# Reading mutations in a nanobody against a Skp1-related protein

The starting design is a nanobody modelled against a largely helical face of a Skp1-related protein from Caenorhabditis elegans. Its three CDR loops make most of the contacts, helped by framework residues. All structures and binding effects here are computed predictions, not experimental findings.

Target sequence: MSAPVSDAPAAQIFYKIISNDGVVTKMSEKAVQQSKTLSNLIENLGYTIENIETRDPIPVTNVNGKTMEKVAEWCEKHNADAIPEDNMNVLKTLTIPEWDQKFLKIEDEALFDLILASNFLDIKGLMYYGCKTVSNMAKGKTTAELREIFGINTDEQDAAEGGAVEVA

Starting nanobody: DVQLVESGGGLVQPGGSLRLSCAASGDEFDIIWAGWYRQAPGKQRELVATIFGEKKIFYADSVKGRFTISRDNAKNTVYLQMNSLRPEDTAVYYCNAFIQMGYFTFGVYWGQGTLVTVSS

This is the structural model for those sequences.
Amino acid sequence: MSAPVSDAPAAQIFYKIISNDGVVTKMSEKAVQQSKTLSNLIENLGYTIENIETRDPIPVTNVNGKTMEKVAEWCEKHNADAIPEDNMNVLKTLTIPEWDQKFLKIEDEALFDLILASNFLDIKGLMYYGCKTVSNMAKGKTTAELREIFGINTDEQDAAEGGAVEVA
Amino acid sequence: DVQLVESGGGLVQPGGSLRLSCAASGDEFDIIWAGWYRQAPGKQRELVATIFGEKKIFYADSVKGRFTISRDNAKNTVYLQMNSLRPEDTAVYYCNAFIQMGYFTFGVYWGQGTLVTVSS
Repeated sequence: MSAPVSDAPAAQIFYKIISNDGVVTKMSEKAVQQSKTLSNLIENLGYTIENIETRDPIPVTNVNGKTMEKVAEWCEKHNADAIPEDNMNVLKTLTIPEWDQKFLKIEDEALFDLILASNFLDIKGLMYYGCKTVSNMAKGKTTAELREIFGINTDEQDAAEGGAVEVA
Repeated sequence: DVQLVESGGGLVQPGGSLRLSCAASGDEFDIIWAGWYRQAPGKQRELVATIFGEKKIFYADSVKGRFTISRDNAKNTVYLQMNSLRPEDTAVYYCNAFIQMGYFTFGVYWGQGTLVTVSS
């Protein structure tokens, strides 16, 4: 009988992610699977169990460390979730679980950063919960109120700043 | 439903410029955030630029200083101004956006893409 090779717990593989501010975040192999972008990058760069400890961290150049840590936390919590299908109507029927409601109860700026990061990293579950949270924030508000929340100039602000306002 | 339509692609010489537009159909909605992605033949889709609100803007390192993302809120349109184009910028360019489409309706959409070819 020679089946002892399965008695060792699988060593959990962690990938190192370096964000645009130099912060290194670790994500387990299962957590990374929530991100199609990271999964594809890992495969294309040739990361393996044998070389992972000696490879440089995986760069994510448009996400800061604070946001990347939130991404990693979400992906670890949801590391067994099926990836949602693309569905334009999903936000209408989506119920945000209690843990995710609490997780997303953060400052608006941080929430927007997290939504953008989830889109860059193709983390559909997080992106949908983030967008649903924004939808709930927006319930019953006018277009003018929503533009203020999202930092979008009104037509009057654009006109008052003059058509000569240079976009920086 | 809402449709994002990219336009402005075409054939251009190296060093040339193009401006891509991404317009959402309809008149009573806002683009909350948008991005431009590109996919060259045989490559994975990659980020080019994003904009959230008026001033939260990111660029891929490969396009910084050459490309500018901007928005025209009156037209519900997002632009990508592409200057100093290089053959490696050749790709299908896709718009992606989170849009408010009515009083309580929000969605995330992708356009169908517009081809940019940079070649002599």

Numbering runs sequentially along each chain, without an antibody scheme. In CDR1, Ile32 touches target Phe150. In CDR2, Phe52 rests against target Phe112 and Leu116, while Lys56 forms salt bridges with target Glu109 and Asp113. CDR3 lies along the target helix bearing Met127, Cys131 and Ser135.

Each candidate mutates the parent, the best nanobody so far, and is compared with it.

## Glycine 53 to asparagine, glycine 107 to arginine, valine 108 to threonine

Q: Characterise the effect of these mutations on binding.

A: Strongly unfavourable: predicted binding suffers greatly. In the parent, Gly53 skims target Phe150, Gly107 skims target Leu91, and Val108 contacts target Met127. Polar replacements may suit these greasy surroundings poorly, but the candidate cannot be placed reliably, so the cause is uncertain.

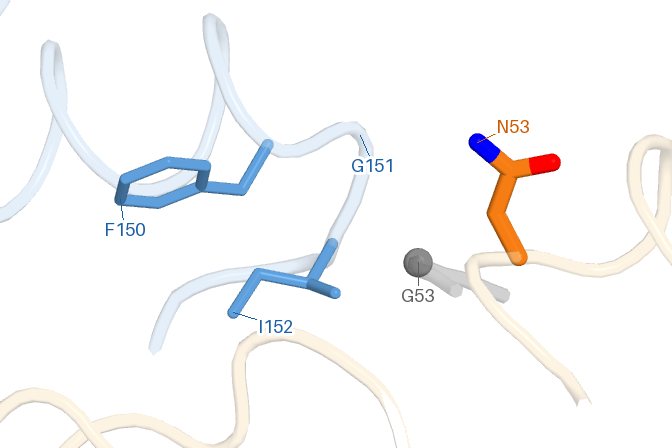
Glycine 53 to asparagine, with the old residue gray, the new one orange, and target Phe150, Gly151 and Ile152 blue. The close-ups each come from a single predicted structure, whose polar contacts are dashed; the discussion ignores those that don't recur across predictions.

## Threonine 50 to isoleucine, phenylalanine 52 to leucine, glycine 53 to tyrosine, phenylalanine 106 to leucine

Q: At your best estimate, does this set strengthen, weaken or preserve binding?

A: Weakens, by this estimate. Ile50 gains target Leu116 as Leu52 loses it, and Tyr53 reaches target Val134. Leu106 trades target Ser135 and Ala138 for Leu94 and Lys132. The nanobody shifts, perhaps to accommodate the tyrosine, and its Glu54 loses a hydrogen bond to the target backbone.

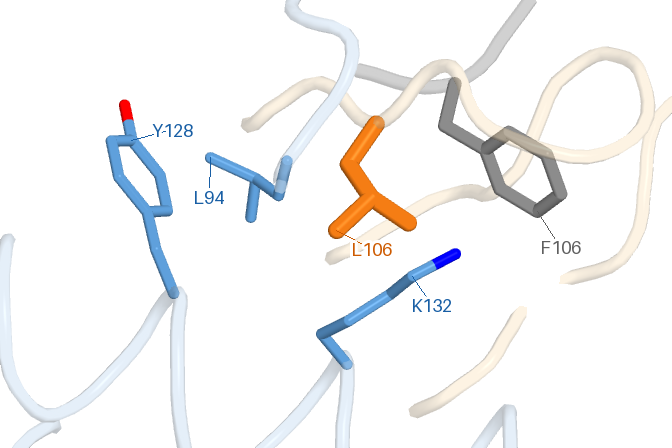
Phenylalanine 106 to leucine near target Leu94 and Lys132, with the old binder overlaid on the new pose.

## Aspartate 30 to isoleucine, glycine 107 to serine

Q: What is the net effect of this pair on binding?

A: A predicted net gain, making this the new parent. Position 30 gives up a salt bridge with target Arg147 to nestle against Thr143 and Leu146, a plausible home for a nonpolar side chain. Ser107 adds a hydrogen bond to the backbone of target Met88. Either mutation could be responsible.

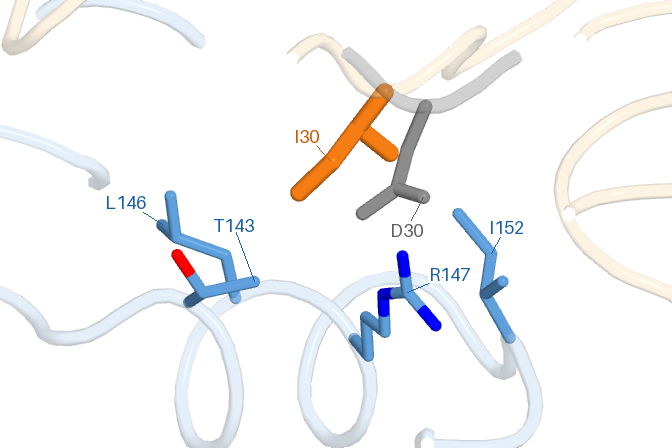
Aspartate 30 to isoleucine beside target Thr143, Leu146 and Arg147.

## Glycine 53 to proline, glutamate 54 to arginine

Q: How would you describe their impact on binding?

A: Very negative, most likely. Pro53 meets target Phe112 and Phe150. Arg54 exchanges a backbone pairing with target Gly151 for one with Phe150, and forms salt bridges with target Asp108 and Glu109. These look attractive, but the nanobody moves and Trp33, Phe52 and Arg71 lose contacts, which may outweigh them.

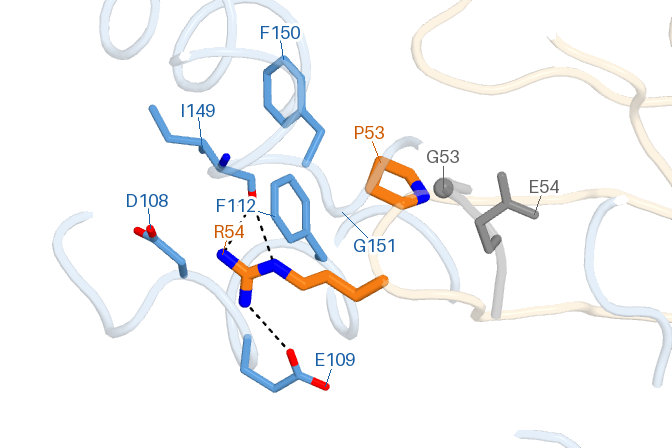
Glutamate 54 to arginine and glycine 53 to proline near target Asp108, Glu109 and Phe112, with the old binder overlaid on the new pose.

## Glycine 53 to proline, lysine 56 to arginine, phenylalanine 106 to aspartate

Q: Characterise how this trio affects binding.

A: Unfavourable: predicted binding suffers. Pro53 again meets the target's aromatic rings, Arg56 keeps the lysine's salt bridges, and Asp106 swaps nonpolar contact for polar bonds to target Lys132 and Ser135. The cost may lie in a shifted pose that separates Trp33 from target Ile115 and Asn119.

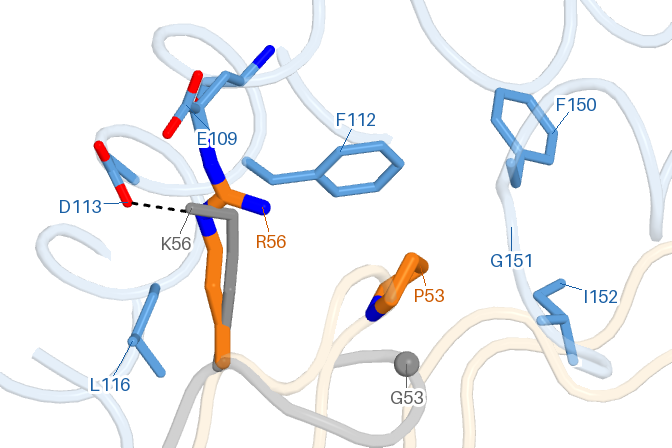
Lysine 56 to arginine and glycine 53 to proline near target Glu109, Asp113 and Phe150.

## Isoleucine 32 to phenylalanine, valine 108 to phenylalanine

Q: Would you estimate that these strengthen, weaken or preserve binding?

A: Weaken, by this estimate. Both rings extend their reach, Phe32 to target Val134 and Phe108 to target Leu91 and Cys131. Meanwhile, the nanobody's Trp33, Phe52 and Arg71 lose contacts. Extra bulk alone appears insufficient in this parent.

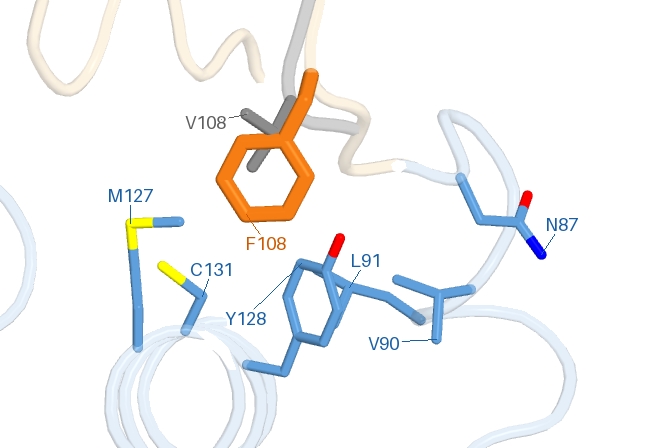
Valine 108 to phenylalanine among target Leu91, Met127, Tyr128 and Cys131.

## Isoleucine 32 to phenylalanine, glutamine 100 to isoleucine, phenylalanine 106 to aspartate, valine 108 to phenylalanine

Q: What is the net effect on binding when the parent takes these together?

A: A predicted net gain, and all are carried forward. Ile100 retains contact with target Leu146, and Asp106 hydrogen-bonds to target Ser135. In a shifted pose, Phe32 now also reaches target Phe112, while Phe108 pairs its backbone with target Met88. Only positions 100 and 106 differ from the previous candidate, so one or both may let the rings seat properly.

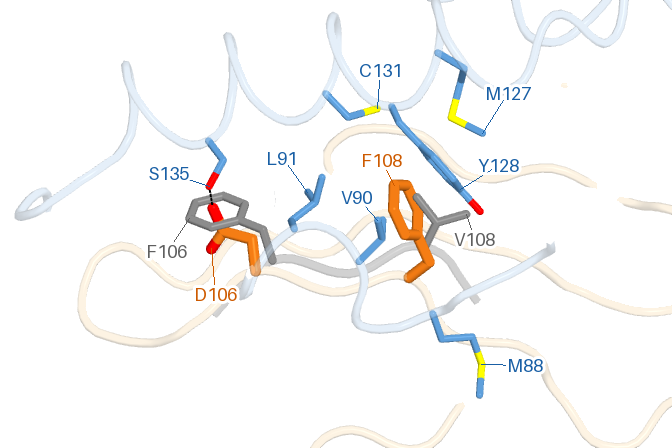
Valine 108 to phenylalanine and phenylalanine 106 to aspartate near target Met88, Tyr128 and Ser135.

## Glutamate 54 to serine, phenylalanine 58 to valine

Q: How would you describe this pair's impact on binding?

A: Negligible, most likely, so the parent stays. Glu54 now only brushes the target, as does serine. Val58 keeps the phenylalanine's contacts with target Asn62, Leu116 and Phe120, suggesting that a ring is dispensable here.

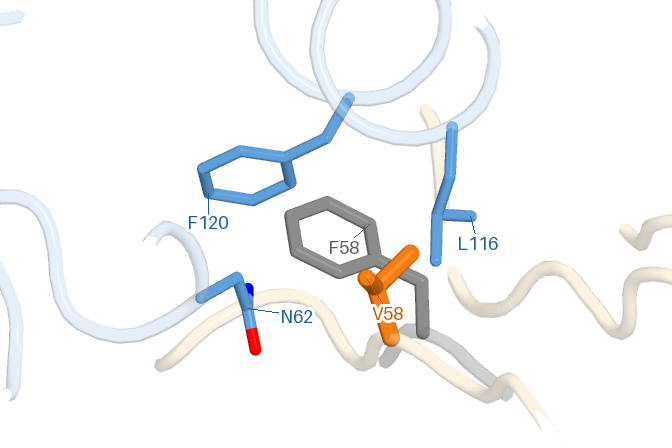
Phenylalanine 58 to valine beside target Asn62, Leu116 and Phe120.

## Phenylalanine 98 to tryptophan, aspartate 106 to glycine

Q: Characterise their effect on binding.

A: Unfavourable: predicted binding suffers. Trp98 keeps target Leu91 and Cys131 and adds Val134, but Gly106 cannot make the side-chain hydrogen bond to target Ser135. Ile100 also leaves target Leu146. The missing bond or a floppier CDR3 could be the cause.

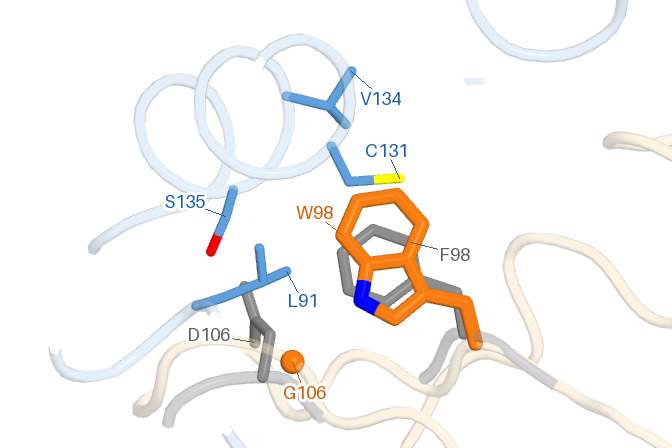
Phenylalanine 98 to tryptophan and aspartate 106 to glycine near target Cys131, Val134 and Ser135.

## Glycine 53 to proline, glutamate 54 to arginine, glycine 102 to glutamate

Q: By your best estimate, is binding strengthened, weakened or preserved?

A: Strengthened, by this estimate, and this becomes the parent. As the pose adjusts, Pro53 settles against target Phe112, Phe150 and Ile152, and Arg54 bridges to target Asp108 and Glu109. Glu102 replaces a backbone bond to target Gly140 with hydrogen bonds to Thr143, at the start of a helix, where negative charge is often welcome. The same CDR2 pair fared badly earlier, so its value apparently depends on Glu102, the altered parent or both.

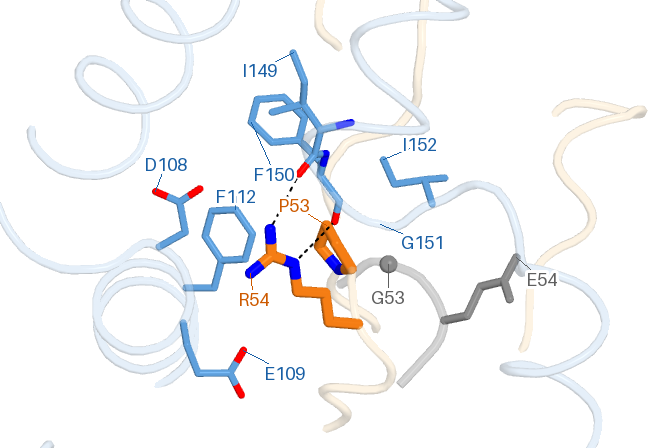
Glutamate 54 to arginine and glycine 53 to proline near target Asp108, Glu109 and Phe150, with the old binder overlaid on the new pose.

## Phenylalanine 29 to leucine, proline 53 to leucine, lysine 56 to isoleucine

Q: What is this trio's net effect on binding?

A: A large predicted loss. Position 29 remains peripheral, and Leu53 keeps the proline's neighbours. Ile56, however, forfeits the salt bridges to target Glu109 and Asp113. Leaving that acidic patch without its lysine is the likeliest cause.

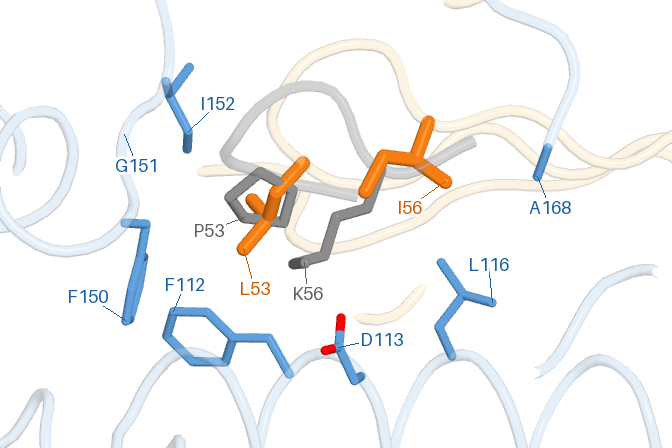
Lysine 56 to isoleucine and proline 53 to leucine near target Phe112, Asp113 and Phe150.

## Phenylalanine 32 to serine, lysine 56 to tyrosine, phenylalanine 108 to tryptophan

Q: How would you describe the impact of this set on binding?

A: Very negative, most likely. Ser32 vacates the hydrophobic cluster of target Phe112, Val134 and Phe150. Tyr56 loses the salt bridges and finds no stable partner. Trp108, though larger, loses target Met88, Tyr128 and Cys131. Any of these could be costly.

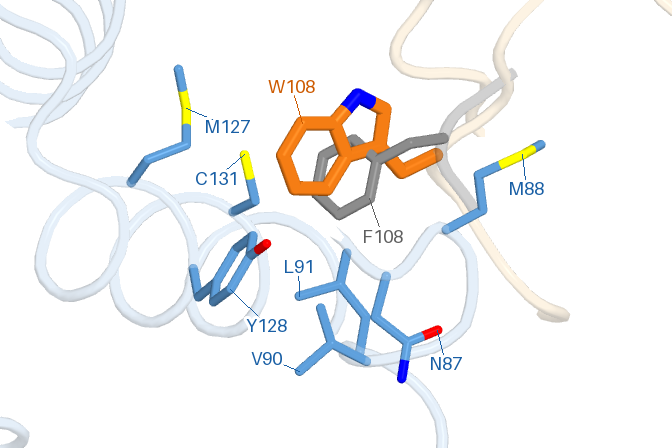
Phenylalanine 108 to tryptophan among target Met88, Leu91, Met127 and Tyr128.

## Phenylalanine 29 to tyrosine, tyrosine 59 to arginine, serine 107 to methionine, phenylalanine 108 to alanine

Q: Characterise the combined effect on binding.

A: Unfavourable: predicted binding suffers. Positions 29 and 59 hardly engage the target before or after. Met107 loses the hydrogen bond that serine makes to target Asn89 in this parent, and Ala108 reaches only target Met88. Emptying the ring's hydrophobic site probably contributes.

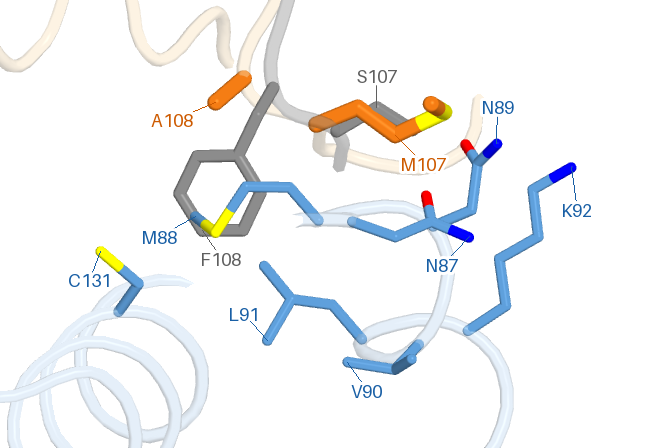
Phenylalanine 108 to alanine and serine 107 to methionine near target Met88, Asn89 and Leu91.

## Phenylalanine 32 to tyrosine, proline 53 to phenylalanine, isoleucine 57 to threonine, phenylalanine 58 to alanine

Q: Do you estimate stronger, weaker or unchanged binding?

A: Weaker, by this estimate. Tyr32 adds target Ile115, Phe53 and Ala58 keep their predecessors' neighbours, and Thr57 loses only a glancing touch. These contacts do not explain the result, though burying a hydroxyl or crowding position 53 could.

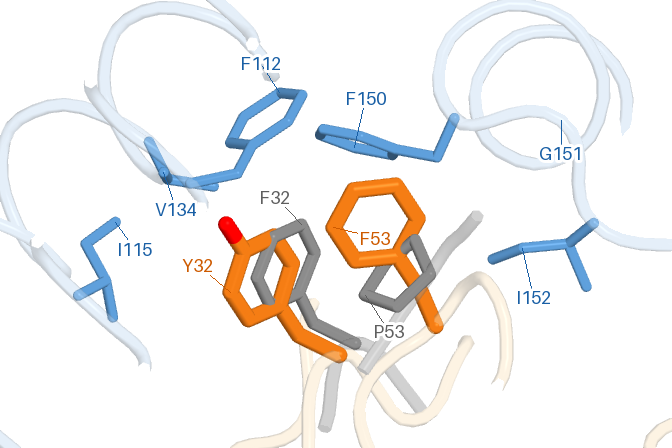
Phenylalanine 32 to tyrosine and proline 53 to phenylalanine near target Phe112, Ile115 and Phe150.

## Phenylalanine 32 to valine, serine 107 to tryptophan

Q: What net effect do these have on binding?

A: A large predicted loss. Val32 keeps target Phe150 but falls short of Phe112 and Val134. Trp107 trades the hydrogen bond to target Asn89 for contact with Lys92. Both an underfilled cluster and a lost polar anchor may matter.

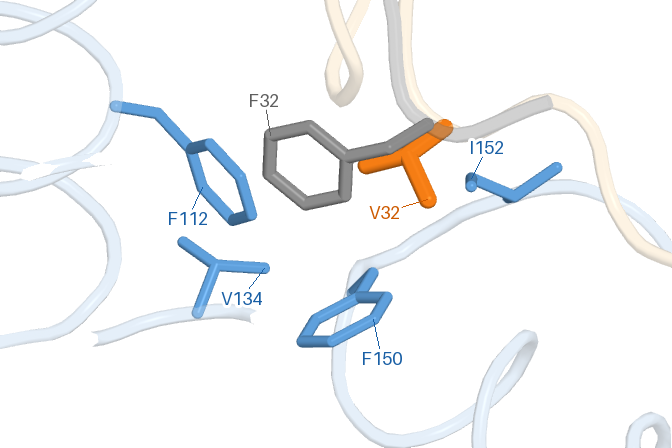
Phenylalanine 32 to valine among target Phe112, Val134 and Phe150.

## Phenylalanine 32 to leucine, lysine 55 to arginine

Q: How would you describe their impact on binding?

A: Very negative, most likely. Arg55 turns a fleeting contact into a salt bridge with target Glu161. Leu32 loses target Phe112, however, and Arg54 loses a hydrogen bond to the backbone of target Phe150. Even a sizeable aliphatic side chain seems a poor substitute for the ring.

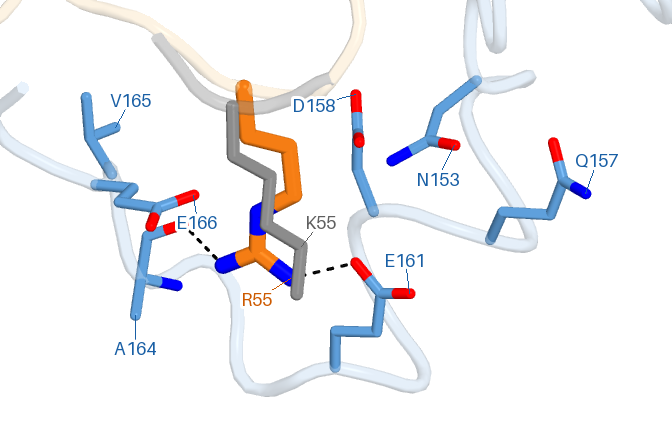
Lysine 55 to arginine near target Asp158, Glu161 and Glu166.

## Arginine 54 to tyrosine, phenylalanine 58 to leucine, tyrosine 59 to tryptophan, phenylalanine 108 to tyrosine

Q: Characterise what this set does to binding.

A: Strongly unfavourable: predicted binding suffers greatly. Leu58 and Trp59 gain contacts, but Tyr54 cannot form the salt bridges to target Asp108 and Glu109, and Tyr108 retains only target Met127. The lost charge and a hydroxyl in a greasy site are both plausible causes.

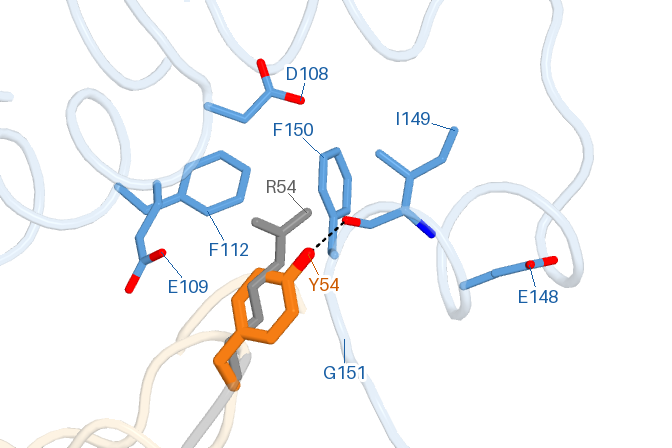
Arginine 54 to tyrosine near target Asp108, Glu109 and Phe112.

## Phenylalanine 32 to alanine, phenylalanine 52 to methionine, lysine 55 to asparagine, isoleucine 100 to valine

Q: At your best estimate, do these strengthen, weaken or preserve binding?

A: Weaken, by this estimate. Ala32 retains only target Phe150, Met52 keeps target Ile115 and Leu116, and Asn55 sits clear of the target. Val100 trades target Ala138 and Phe150 for Leu146. Trp33 gains target Ile115 and Val134, perhaps partly offsetting the missing ring at 32.

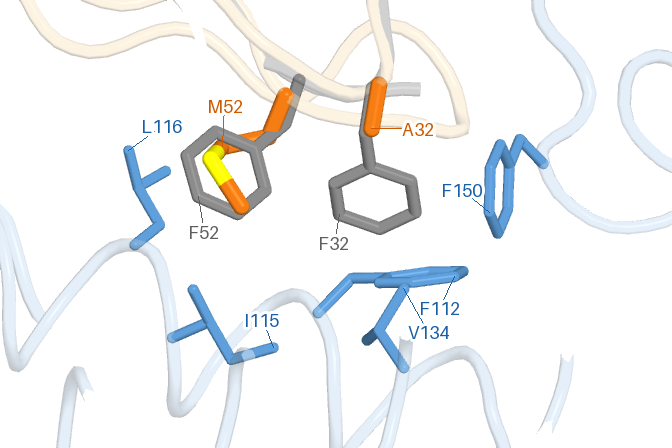
Phenylalanine 52 to methionine and phenylalanine 32 to alanine near target Ile115, Leu116 and Phe150.

## What the target wants from a binder

The best design is the candidate that introduced Pro53, Arg54 and Glu102, and it inherits Ile30, Phe32, Ile100, Asp106, Ser107 and Phe108. Its interface is modelled with confidence, and it is predicted to bind far better than the starting design.

Final nanobody: DVQLVESGGGLVQPGGSLRLSCAASGDEFIIFWAGWYRQAPGKQRELVATIFPRKKIFYADSVKGRFTISRDNAKNTVYLQMNSLRPEDTAVYYCNAFIIMEYFTDSFYWGQGTLVTVSS

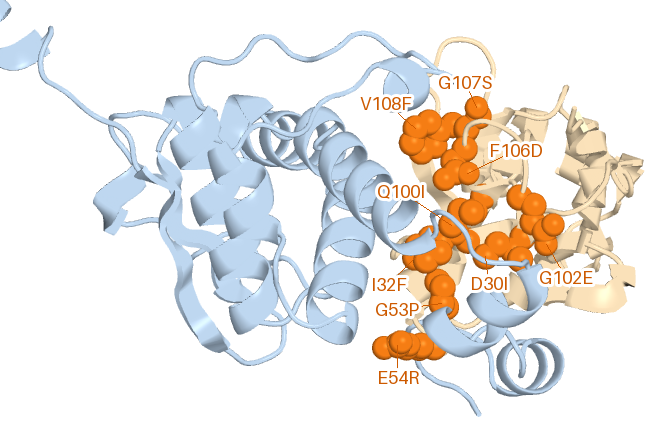
The whole final complex, with the target pale blue, the binder pale orange and side chains that differ from the start as orange spheres.

The predictions favor two hydrophobic anchors: Phe32 among target Phe112, Val134 and Phe150, and Phe108 among target Met88, Leu91, Met127, Tyr128 and Cys131. Nonpolar Ile30, Phe52, Pro53, Phe98 and Ile100 support them. They also favor positive charges at binder positions 54 and 56, facing target Asp108, Glu109 and Asp113, and hydrogen-bonding side chains at 102, 106 and 107, facing target Thr143, Ser135 and Asn89.

Once this arrangement is in place, they disfavor shrinking or enlarging either anchor, removing either positive charge, or putting bulk at 107. Because these mutations come in groups, each preference is an inference, and a combination that fares badly in one setting can help in another.